# Mutating a minibinder against a Runella DUF1896 family protein

The target was a DUF1896 family protein from Runella, possibly a single domain of it.

Target sequence: MQQDYFTIYLQSYLQSDFSDVLAKLTTEEIENLVSERVNQAASIFEQERLAGKDILQAQEVAIAELTNGLSFSTYSFLNNLLETEFLSDYQRLTASEKRQTFLIAICPLLENLVKKHEESDTGENQRLCYHLIISQLENLIQTHGV

Starting binder: DFVEKLLRLAEKAGKRAAEFLEEEAKKGKVNLEDIVKDFRKEFESELRKALSEGDDDPPSALSKFMSLKRVYQKRFMAKVFAALAEAER

Backbone model:
């Protein structure tokens, strides 16, 4: 069933990129969030098909609705930064199954800097924020990341 | 090289995106390998283009990677779901 596919995808998407948000929610709250979005996406798919769009076009619109408002997260940014700038630490934390817990724990500590980085009005400010985030992440790895 | 690291992440994104639906794809007899190959090719091509057209320092390159990944993963999943829907006919 299409709703099952949407559910599986959304659950994976949240776990992969929004684990910090999931950590703040109860199981019931997560189930309601997923169910509400899946039902809305399924409805949009049907509306687009009735409007004459082919299956691929309708799926594109439905998936956009399914993931609406879930485009950026501090968790996702730090996860990618860890893999690109701190590859050996990324690999070690992944192998020890501590990467997700580490990232969830540090998100509140770096959230303001990451938002400032993403909101920077000049490349110079963006680079300064980036290097400050790197410096802080290096320190956090040394104190928390074993 | 930072660009090479991002290209490796693009390759992994294609594989990761397919893995959670592998069971359903087997049931529906959907060939995910072709869809993954096309996704990886498109994503890597667009990433290279975006990085060659702008500032390629790590802050800018990472932001471009994240933006493109978001677009292309959704496009990839739409193709997978469309193929699953066709197989259920």
């Amino acid at each position: 069933m299409q709703q099952d596919y949407f559910t599986i995808y959304l659950q994976s998407y949240l776990q992969s990129d929004f684990s910090d948000v999931l950590a703040k929610l109860t199981t019931e709250e997560i189930e309601n969030l997923v169910s509400e979005r899946v039902n809305q996406a399924a409805s949009i798919f049907e509306q687009e098909r009735l409007a004459g769009k082919d299956i691929l076009q309708a799926q594109e619109v439905a998936i956009a609705e399914l993931t609406n408002g879930l485009s950026f997260s501090t968790y996702s940014f730090l996860n990618n930064l860890l893999e690109t700038e701190f590859l050996s630490d990324y690999q070690r934390l992944t192998a020890s199954e501590k990467r997700q817990t580490f990232l969830i724990a540090i998100c509140p500590l770096l959230e303001n800097l990451v938002k400032k980085h993403e909101e920077s009005d000049t490349g110079e400010n963006q680079r300064l924020c980036y290097h400050l985030i790197i410096s802080q992440l290096e320190n956090l790895i040394q104190t928390h990341g074993v | 090289d930072f660009v090479e690291k991002l290209l490796r992440l693009a390759e992994k994104a294609g594989k990761r995106a397919a893995e959670f639906l592998e069971e359903e794809a087997k049931k529906g007899k959907v060939n995910l390998e072709d869809i993954v190959k096309d996704f990886r090719k498109e994503f890597e091509s667009e990433l290279r283009k975006a990085l060659s057209e702008g500032d390629d320092d790590p802050p800018s390159a990472l932001s471009k990677f994240m933006s493109l990944k978001r677009v292309y993963q959704k496009r990839f999943m739409a193709k997978v779901f469309a193929a699953l829907a066709e197989a259920e006919r």

Nothing here was measured: all structures and all effects on binding are a model's predictions.

## Mutant 1: K74N and L84E

K74N with L84E left predicted binding about the same, so the starting design remained the current lead. In the binder's third helix, Asn74 preserved lysine's hydrogen bond to target Thr67 and added one to Tyr9. Binder Glu84 hydrogen-bonded to target Tyr5, but binder Glu88 stopped doing so, which may have cancelled the benefit.

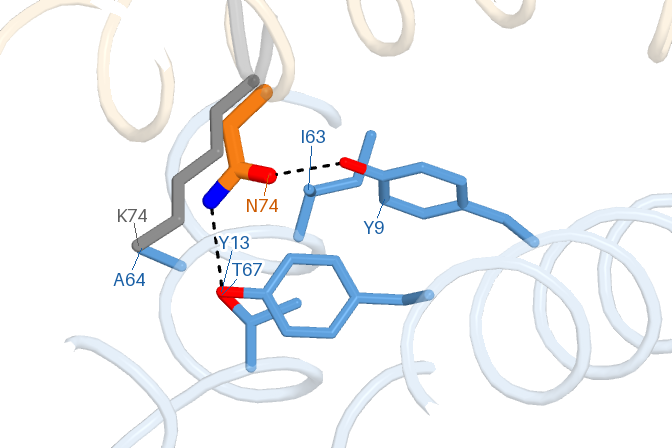
K74N near target Tyr9, Ile63 and Thr67, with the old side chain gray, the new one orange and target residues blue. Here and below, any dashes link polar atoms that lie close in one sampled model; a bond that most other predictions lack is treated as absent in the text.

## Mutant 2: F20D and A82M

F20D and A82M made no appreciable predicted difference and were not kept. In the binder's first helix, Phe20 had rested against target Ile8, Tyr9 and Ser12; aspartate reached only Ser12, through a hydrogen bond. Binder Met82 met target Ile55 and Leu56, as alanine had. The Phe20 ring therefore seemed dispensable.

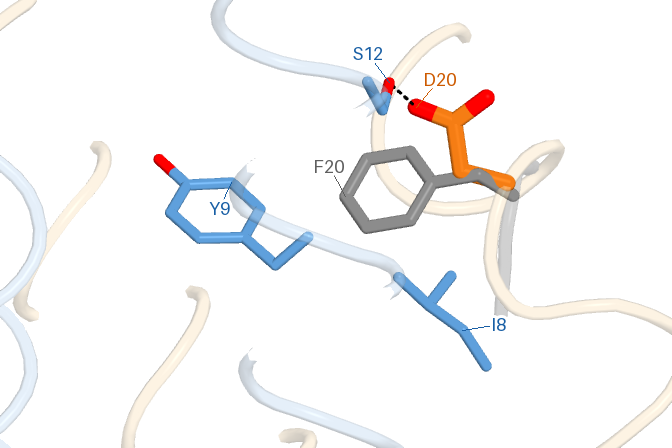
F20D beside target Ile8, Tyr9 and Ser12.

## Mutant 3: P58S and F81E

P58S with F81E brought a large predicted loss, and the binder could not be placed reliably. Its Pro58 had touched target Tyr130, while its Phe81 had nestled among target Tyr5, Phe6, Tyr9, Gln59 and Ile63. Putting a charge into that mostly nonpolar pocket was the likelier cause, although neither mutation was tried alone.

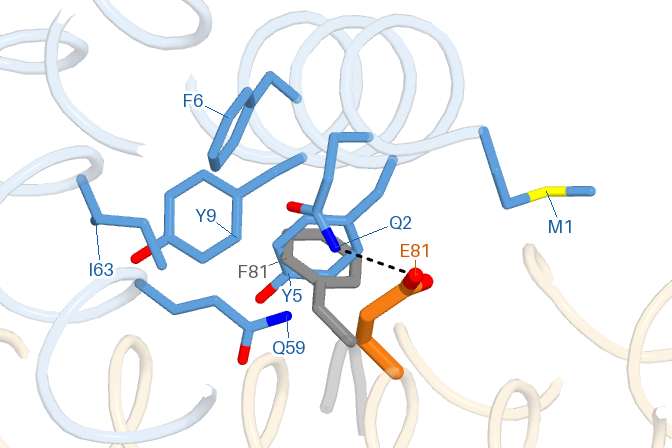
F81E among target Tyr5, Phe6, Tyr9, Gln59 and Ile63.

## Mutant 4: L9F, L21A, P59R and A78S

The combination of L9F, L21A, P59R and A78S was predicted to bind far worse, with no trustworthy arrangement of the complex. Binder Leu9 had contacted target Glu83, Leu21 target Ile8, and Ala78 target Gln59 and Glu60. Binder Pro59 had lain against target Gln126, Arg127 and Tyr130, where a long, positive arginine might have been both crowded and repelled.

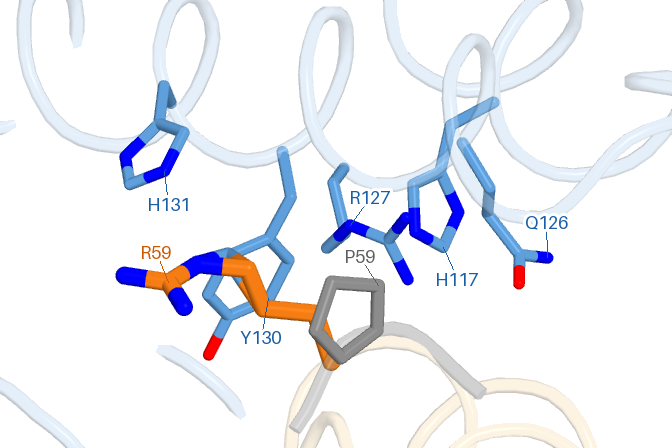
P59R near target Gln126, Arg127 and Tyr130.

## Mutant 5: E24W, D57Y, P59L and M66Y

E24W, D57Y, P59L and M66Y together gave a large predicted loss. Binder Trp24 added target Ile8 to its Tyr5 contact, and Tyr57, in a binder loop, hydrogen-bonded to target Gln126. Binder Leu59 traded target Gln126 and Arg127 for Phe77 and His117, while binder Tyr66 lost Phe77 but bonded to the target's Ser73 backbone. These contacts did not explain the loss, though proline may have suited the start of the binder's third helix better than either replacement.

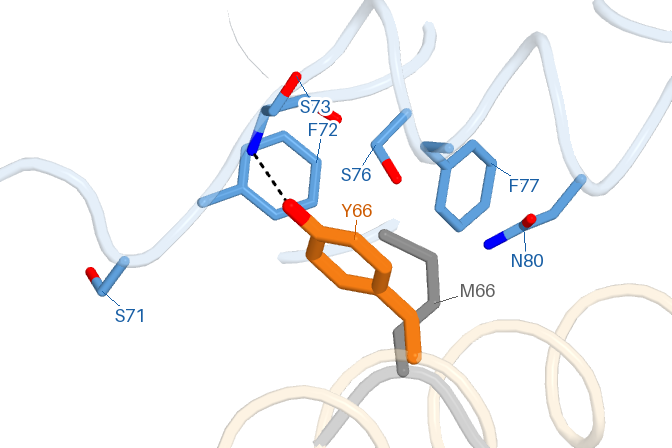
M66Y beside target Phe72, Ser73, Ser76 and Phe77.

## Mutant 6: L21F and A85F

L21F with A85F produced a predicted gain and became the current lead. Binder Ala85 had only grazed target Ile55, whereas phenylalanine lay against both Ile55 and Phe45, plausibly burying more nonpolar surface. Binder Phe21 lost leucine's contact with target Ile8, while Leu32, in the binder's second helix, reached target Tyr5 and Ile8. Either mutation could have contributed.

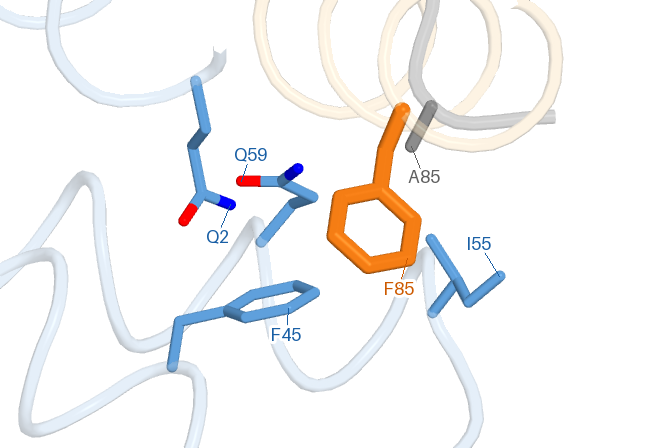
A85F beside target Phe45 and Ile55.

## Mutant 7: L32F and E86S

Adding L32F and E86S caused a predicted loss. Binder Phe32 did not maintain leucine's contacts with target Tyr5 and Ile8, and the short binder Ser86 scarcely reached target Ile55. The salt bridge between binder Arg48 and target Glu83 also disappeared, so the cost may have been spread across several sites.

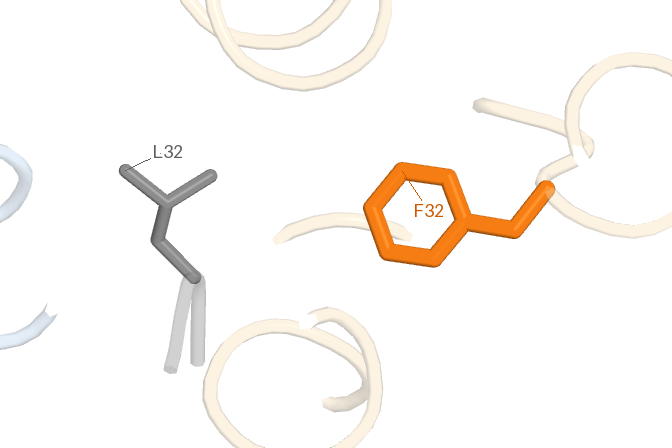
L32F with the old binder laid onto the new pose, and no target residue close enough to draw.

## Mutant 8: L62E, R70H, M77S and F85V

With L62E, R70H, M77S and F85V, the predicted loss was large and the binder's placement became uncertain. Binder Leu62 had contacted target Phe77, Asn80 and Leu81, and binder Arg70 had formed a salt bridge with target Asp17. Binder Met77 had covered target Tyr9, and Phe85 target Phe45 and Ile55. Making so many third-helix side chains smaller or more polar probably weakened several patches at once.

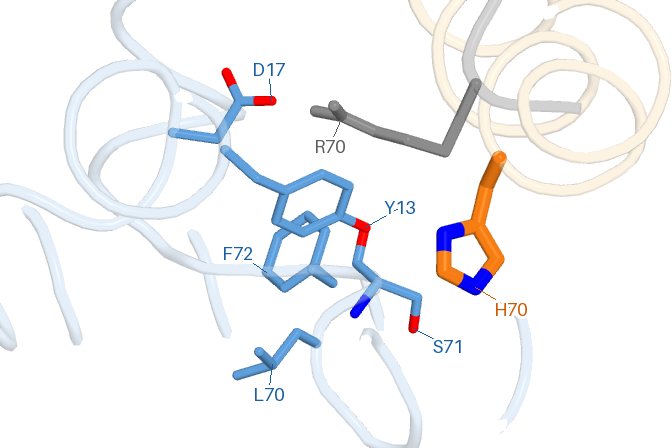
R70H, laid onto the earlier design's pose, near target Tyr13, Asp17 and Ser71.

## Mutant 9: F81W and A82M

The F81W and A82M mutant was predicted to bind far worse. The binder shifted, and its Trp81 left target Phe6, Tyr9, Gln59 and Ile63 for Phe45 and Ile55, retaining only Tyr5. Binder Met82 lost target Leu56. Because A82M had been tolerated in mutant 2, the bulkier ring was the stronger suspect.

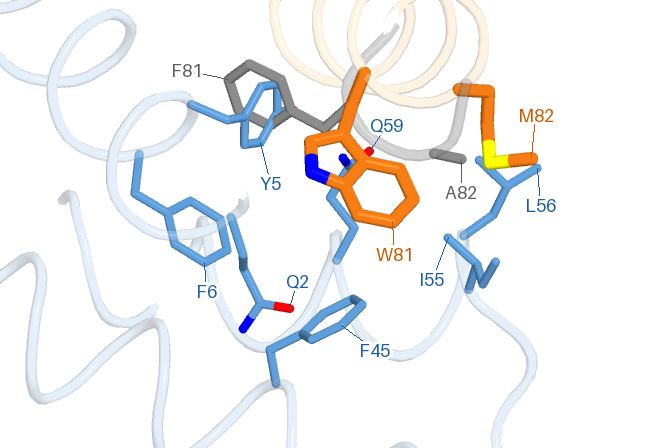
F81W and A82M near target Tyr5, Phe6, Phe45, Ile55 and Leu56.

## Mutant 10: F81W and E86L

Pairing F81W with E86L also led to a large predicted loss. This time binder Trp81 kept phenylalanine's neighbors, though not its backbone hydrogen bond to target Gln59, and binder Leu86 still touched target Ile55. The two tryptophan mutants suggested that the pocket was sensitive to ring size and shape, even when its contacts looked preserved.

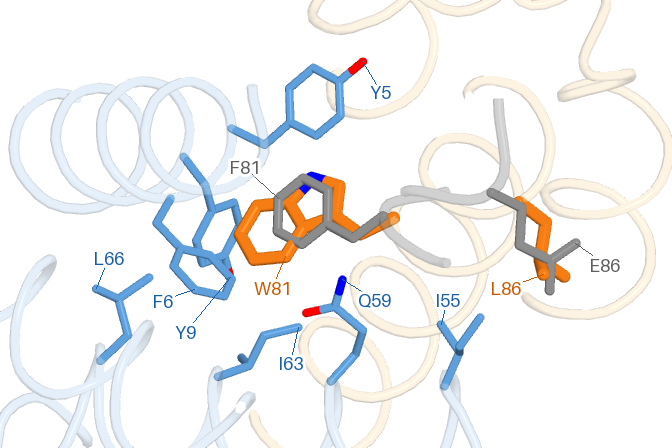
F81W and E86L near target Tyr5, Phe6, Tyr9, Ile55, Gln59 and Ile63.

## Mutant 11: L62F and K79Q

L62F and K79Q were predicted to improve binding, and this mutant became the current lead. Binder Phe62 retained target Phe77, Asn80 and Leu81 and extended to Thr84 and Tyr130. Binder Gln79 touched target Leu56, as lysine had. Fuller coverage of a largely hydrophobic patch by the ring was a reasonable explanation, although removing the lysine's charge may also have helped.

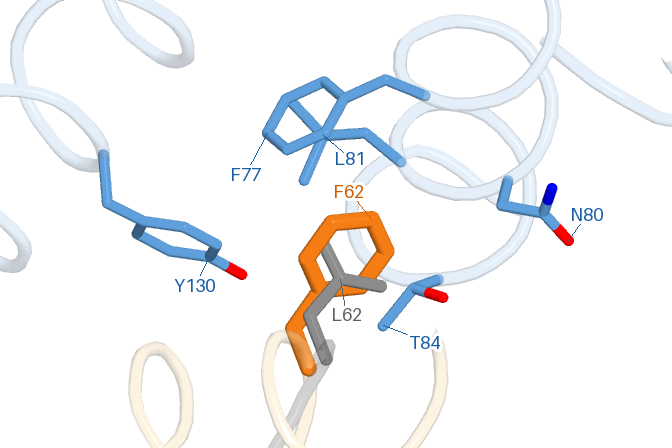
L62F among target Phe77, Asn80, Leu81, Thr84 and Tyr130.

## Mutant 12: E44K, K74R, L84I and E88A

A predicted gain followed E44K, K74R, L84I and E88A, and all were carried into the current lead. In the binder's second helix, Glu44 had sat near the like-charged target Glu83; lysine turned that repulsion into a salt bridge. Binder Arg74 spread beyond target Ile63 to Glu60 and Ala64, binder Ile84 stayed against target Tyr5, and binder Ala88 largely withdrew from target Met1. Binder Lys69 also paired with target Asp17. Better charge matching probably contributed, but no mutation was isolated.

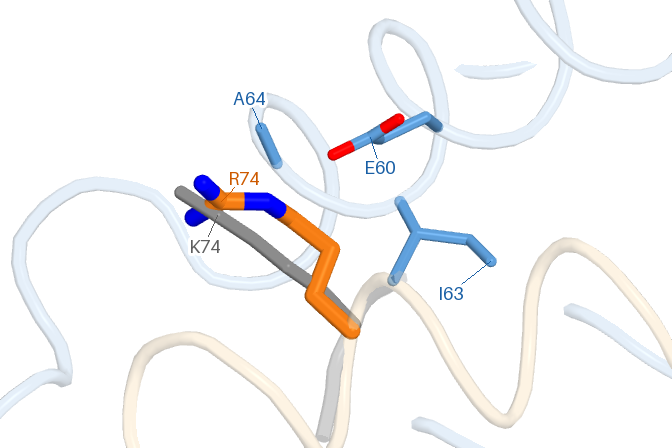
K74R beside target Glu60, Ile63 and Ala64.

## Mutant 13: A13L and I84L

A13L with I84L resulted in a large predicted loss. Binder position 13 had no lasting target contact before or after, and binder Leu84 still met target Tyr5, as in earlier leads. These contacts offered little explanation. The larger Leu13 may have disturbed packing between the binder's own helices.

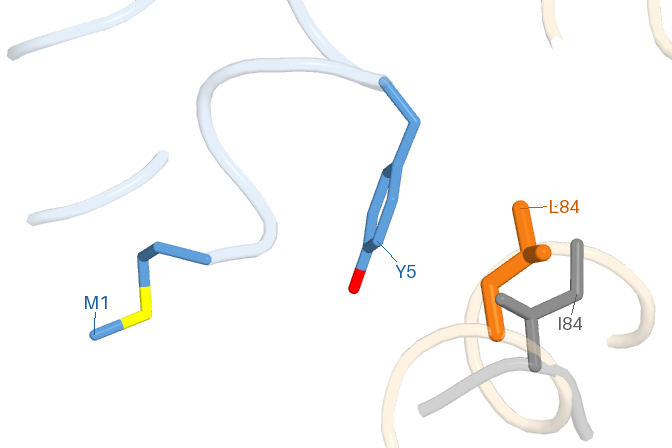
I84L near target Met1 and Tyr5.

## Mutant 14: V3E and F20P

Binding was predicted to be far worse after V3E and F20P. In the current lead, neither binder position engaged the target steadily, and neither replacement did. Proline cannot donate a backbone hydrogen bond, so it may have distorted the first helix, a problem that aspartate at position 20 would not have posed in mutant 2.

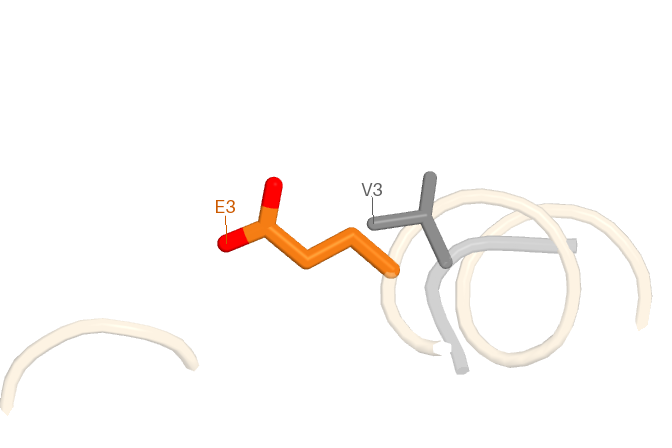
V3E, with no target residue close enough to draw.

## Mutant 15: R40I, F62L, Q79S and F85A

R40I, F62L, Q79S and F85A amounted to a predicted loss. Binder Arg40 had lain along target Tyr9 and Tyr13 and hydrogen-bonded to Ser12 and Ser16; isoleucine kept none of this. Binder Leu62 no longer reached target Thr84 or Tyr130, Ser79 hardly met target Leu56, and Ala85 gave up target Phe45. Every side chain had shrunk, and the lost coverage was the probable cause.

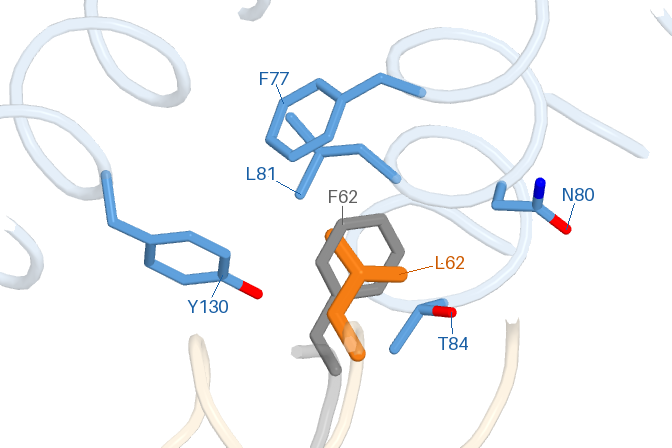
F62L among target Phe77, Asn80, Leu81, Thr84 and Tyr130.

## Mutant 16: S60A, F65H, F85L and E86Y

The mutant carrying S60A, F65H, F85L and E86Y showed a large predicted loss. Binder Ala60 could not keep serine's hydrogen bond to target Arg127, and binder His65 lost phenylalanine's contact with target Asn80. Binder Leu85 and Tyr86 kept their predecessors' partners around target Ile55. The vanished contacts pointed toward positions 60 and 65, although a poorer fit at the helix's far end remained possible.

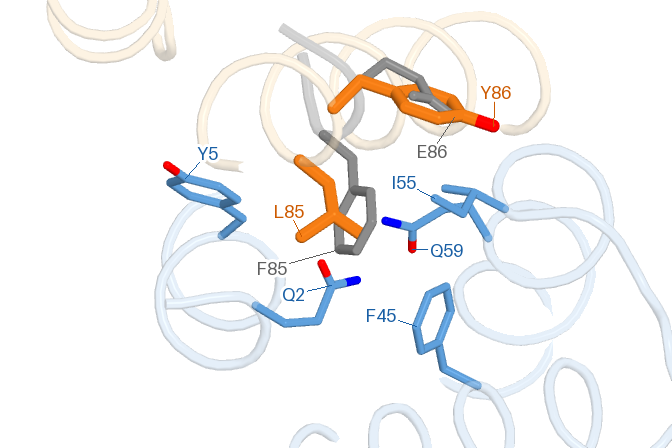
F85L and E86Y near target Phe45 and Ile55.

## Mutant 17: D57S, F62G, F65Y and R75K

D57S, F62G, F65Y and R75K were predicted to make binding far worse. Binder Ser57 lost aspartate's salt bridge to target Arg127, and Gly62 had no side chain to cover the target's Phe77 and Leu81 patch. Binder Tyr65 still touched target Asn80, and binder Lys75 preserved the salt bridge to target Glu60. The first two mutations were thus the likelier causes, especially as glycine also tends to destabilize helices.

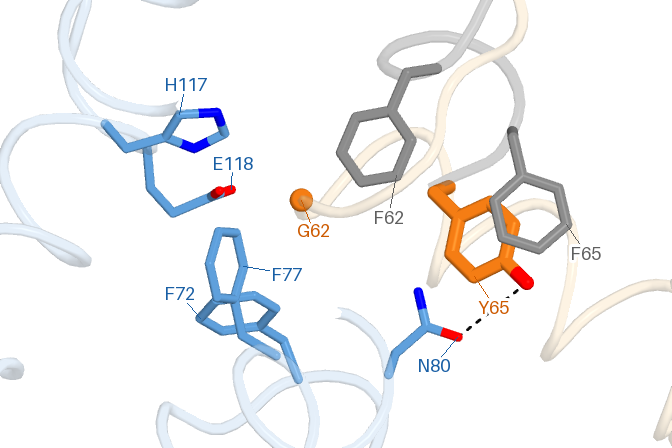
F62G and F65Y, with the old binder laid onto the new pose, near target Phe72, Phe77, Asn80, His117 and Glu118.

## The resulting design

Mutant 12 was the best overall, combining L21F, E44K, L62F, K74R, K79Q, L84I, A85F and E88A. It was predicted to bind far better than the starting design, with a confidently modelled interface.

Final binder: DFVEKLLRLAEKAGKRAAEFFEEEAKKGKVNLEDIVKDFRKEFKSELRKALSEGDDDPPSAFSKFMSLKRVYQRRFMAQVFAAIFEAAR

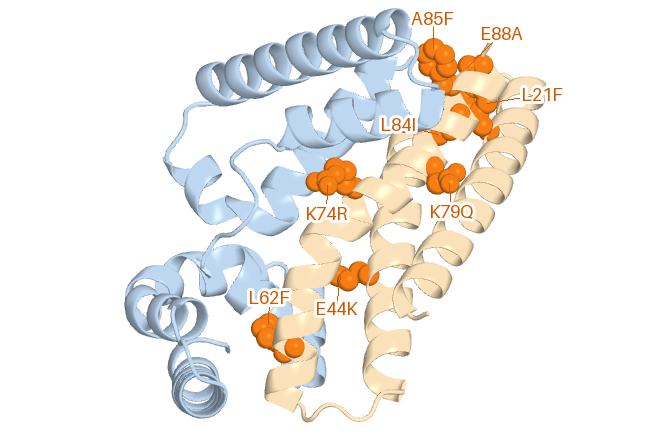
The whole final complex, with the target pale blue, the binder pale orange and side chains that differ from the start as orange spheres.

## What this target wanted

The predictions favored a third helix carrying well-fitted aromatic side chains. Binder Phe81 occupied the pocket formed by target Tyr5, Phe6, Tyr9, Gln59 and Ile63. Binder Phe85 covered target Phe45 and Ile55, and binder Phe62 spanned target Phe77, Leu81 and Tyr130.

Around these, the predictions favored complementary charges and hydrogen bonds. Binder Lys44 and Arg48 paired with target Glu83, Lys69 with target Asp17, and Arg75 with target Glu60. Binder Asp57 and Ser60 engaged target Arg127, while binder Arg40 reached target Ser12 and Ser16.

The predictions argued against glutamate or tryptophan at binder position 81, smaller or charged residues at 62, shrinking Phe85, replacing Pro59, and placing an acid near target Glu83. They also cautioned against proline or extra bulk in the first helix, even away from the interface. Because mutations always came in groups, each of these preferences remained an inference.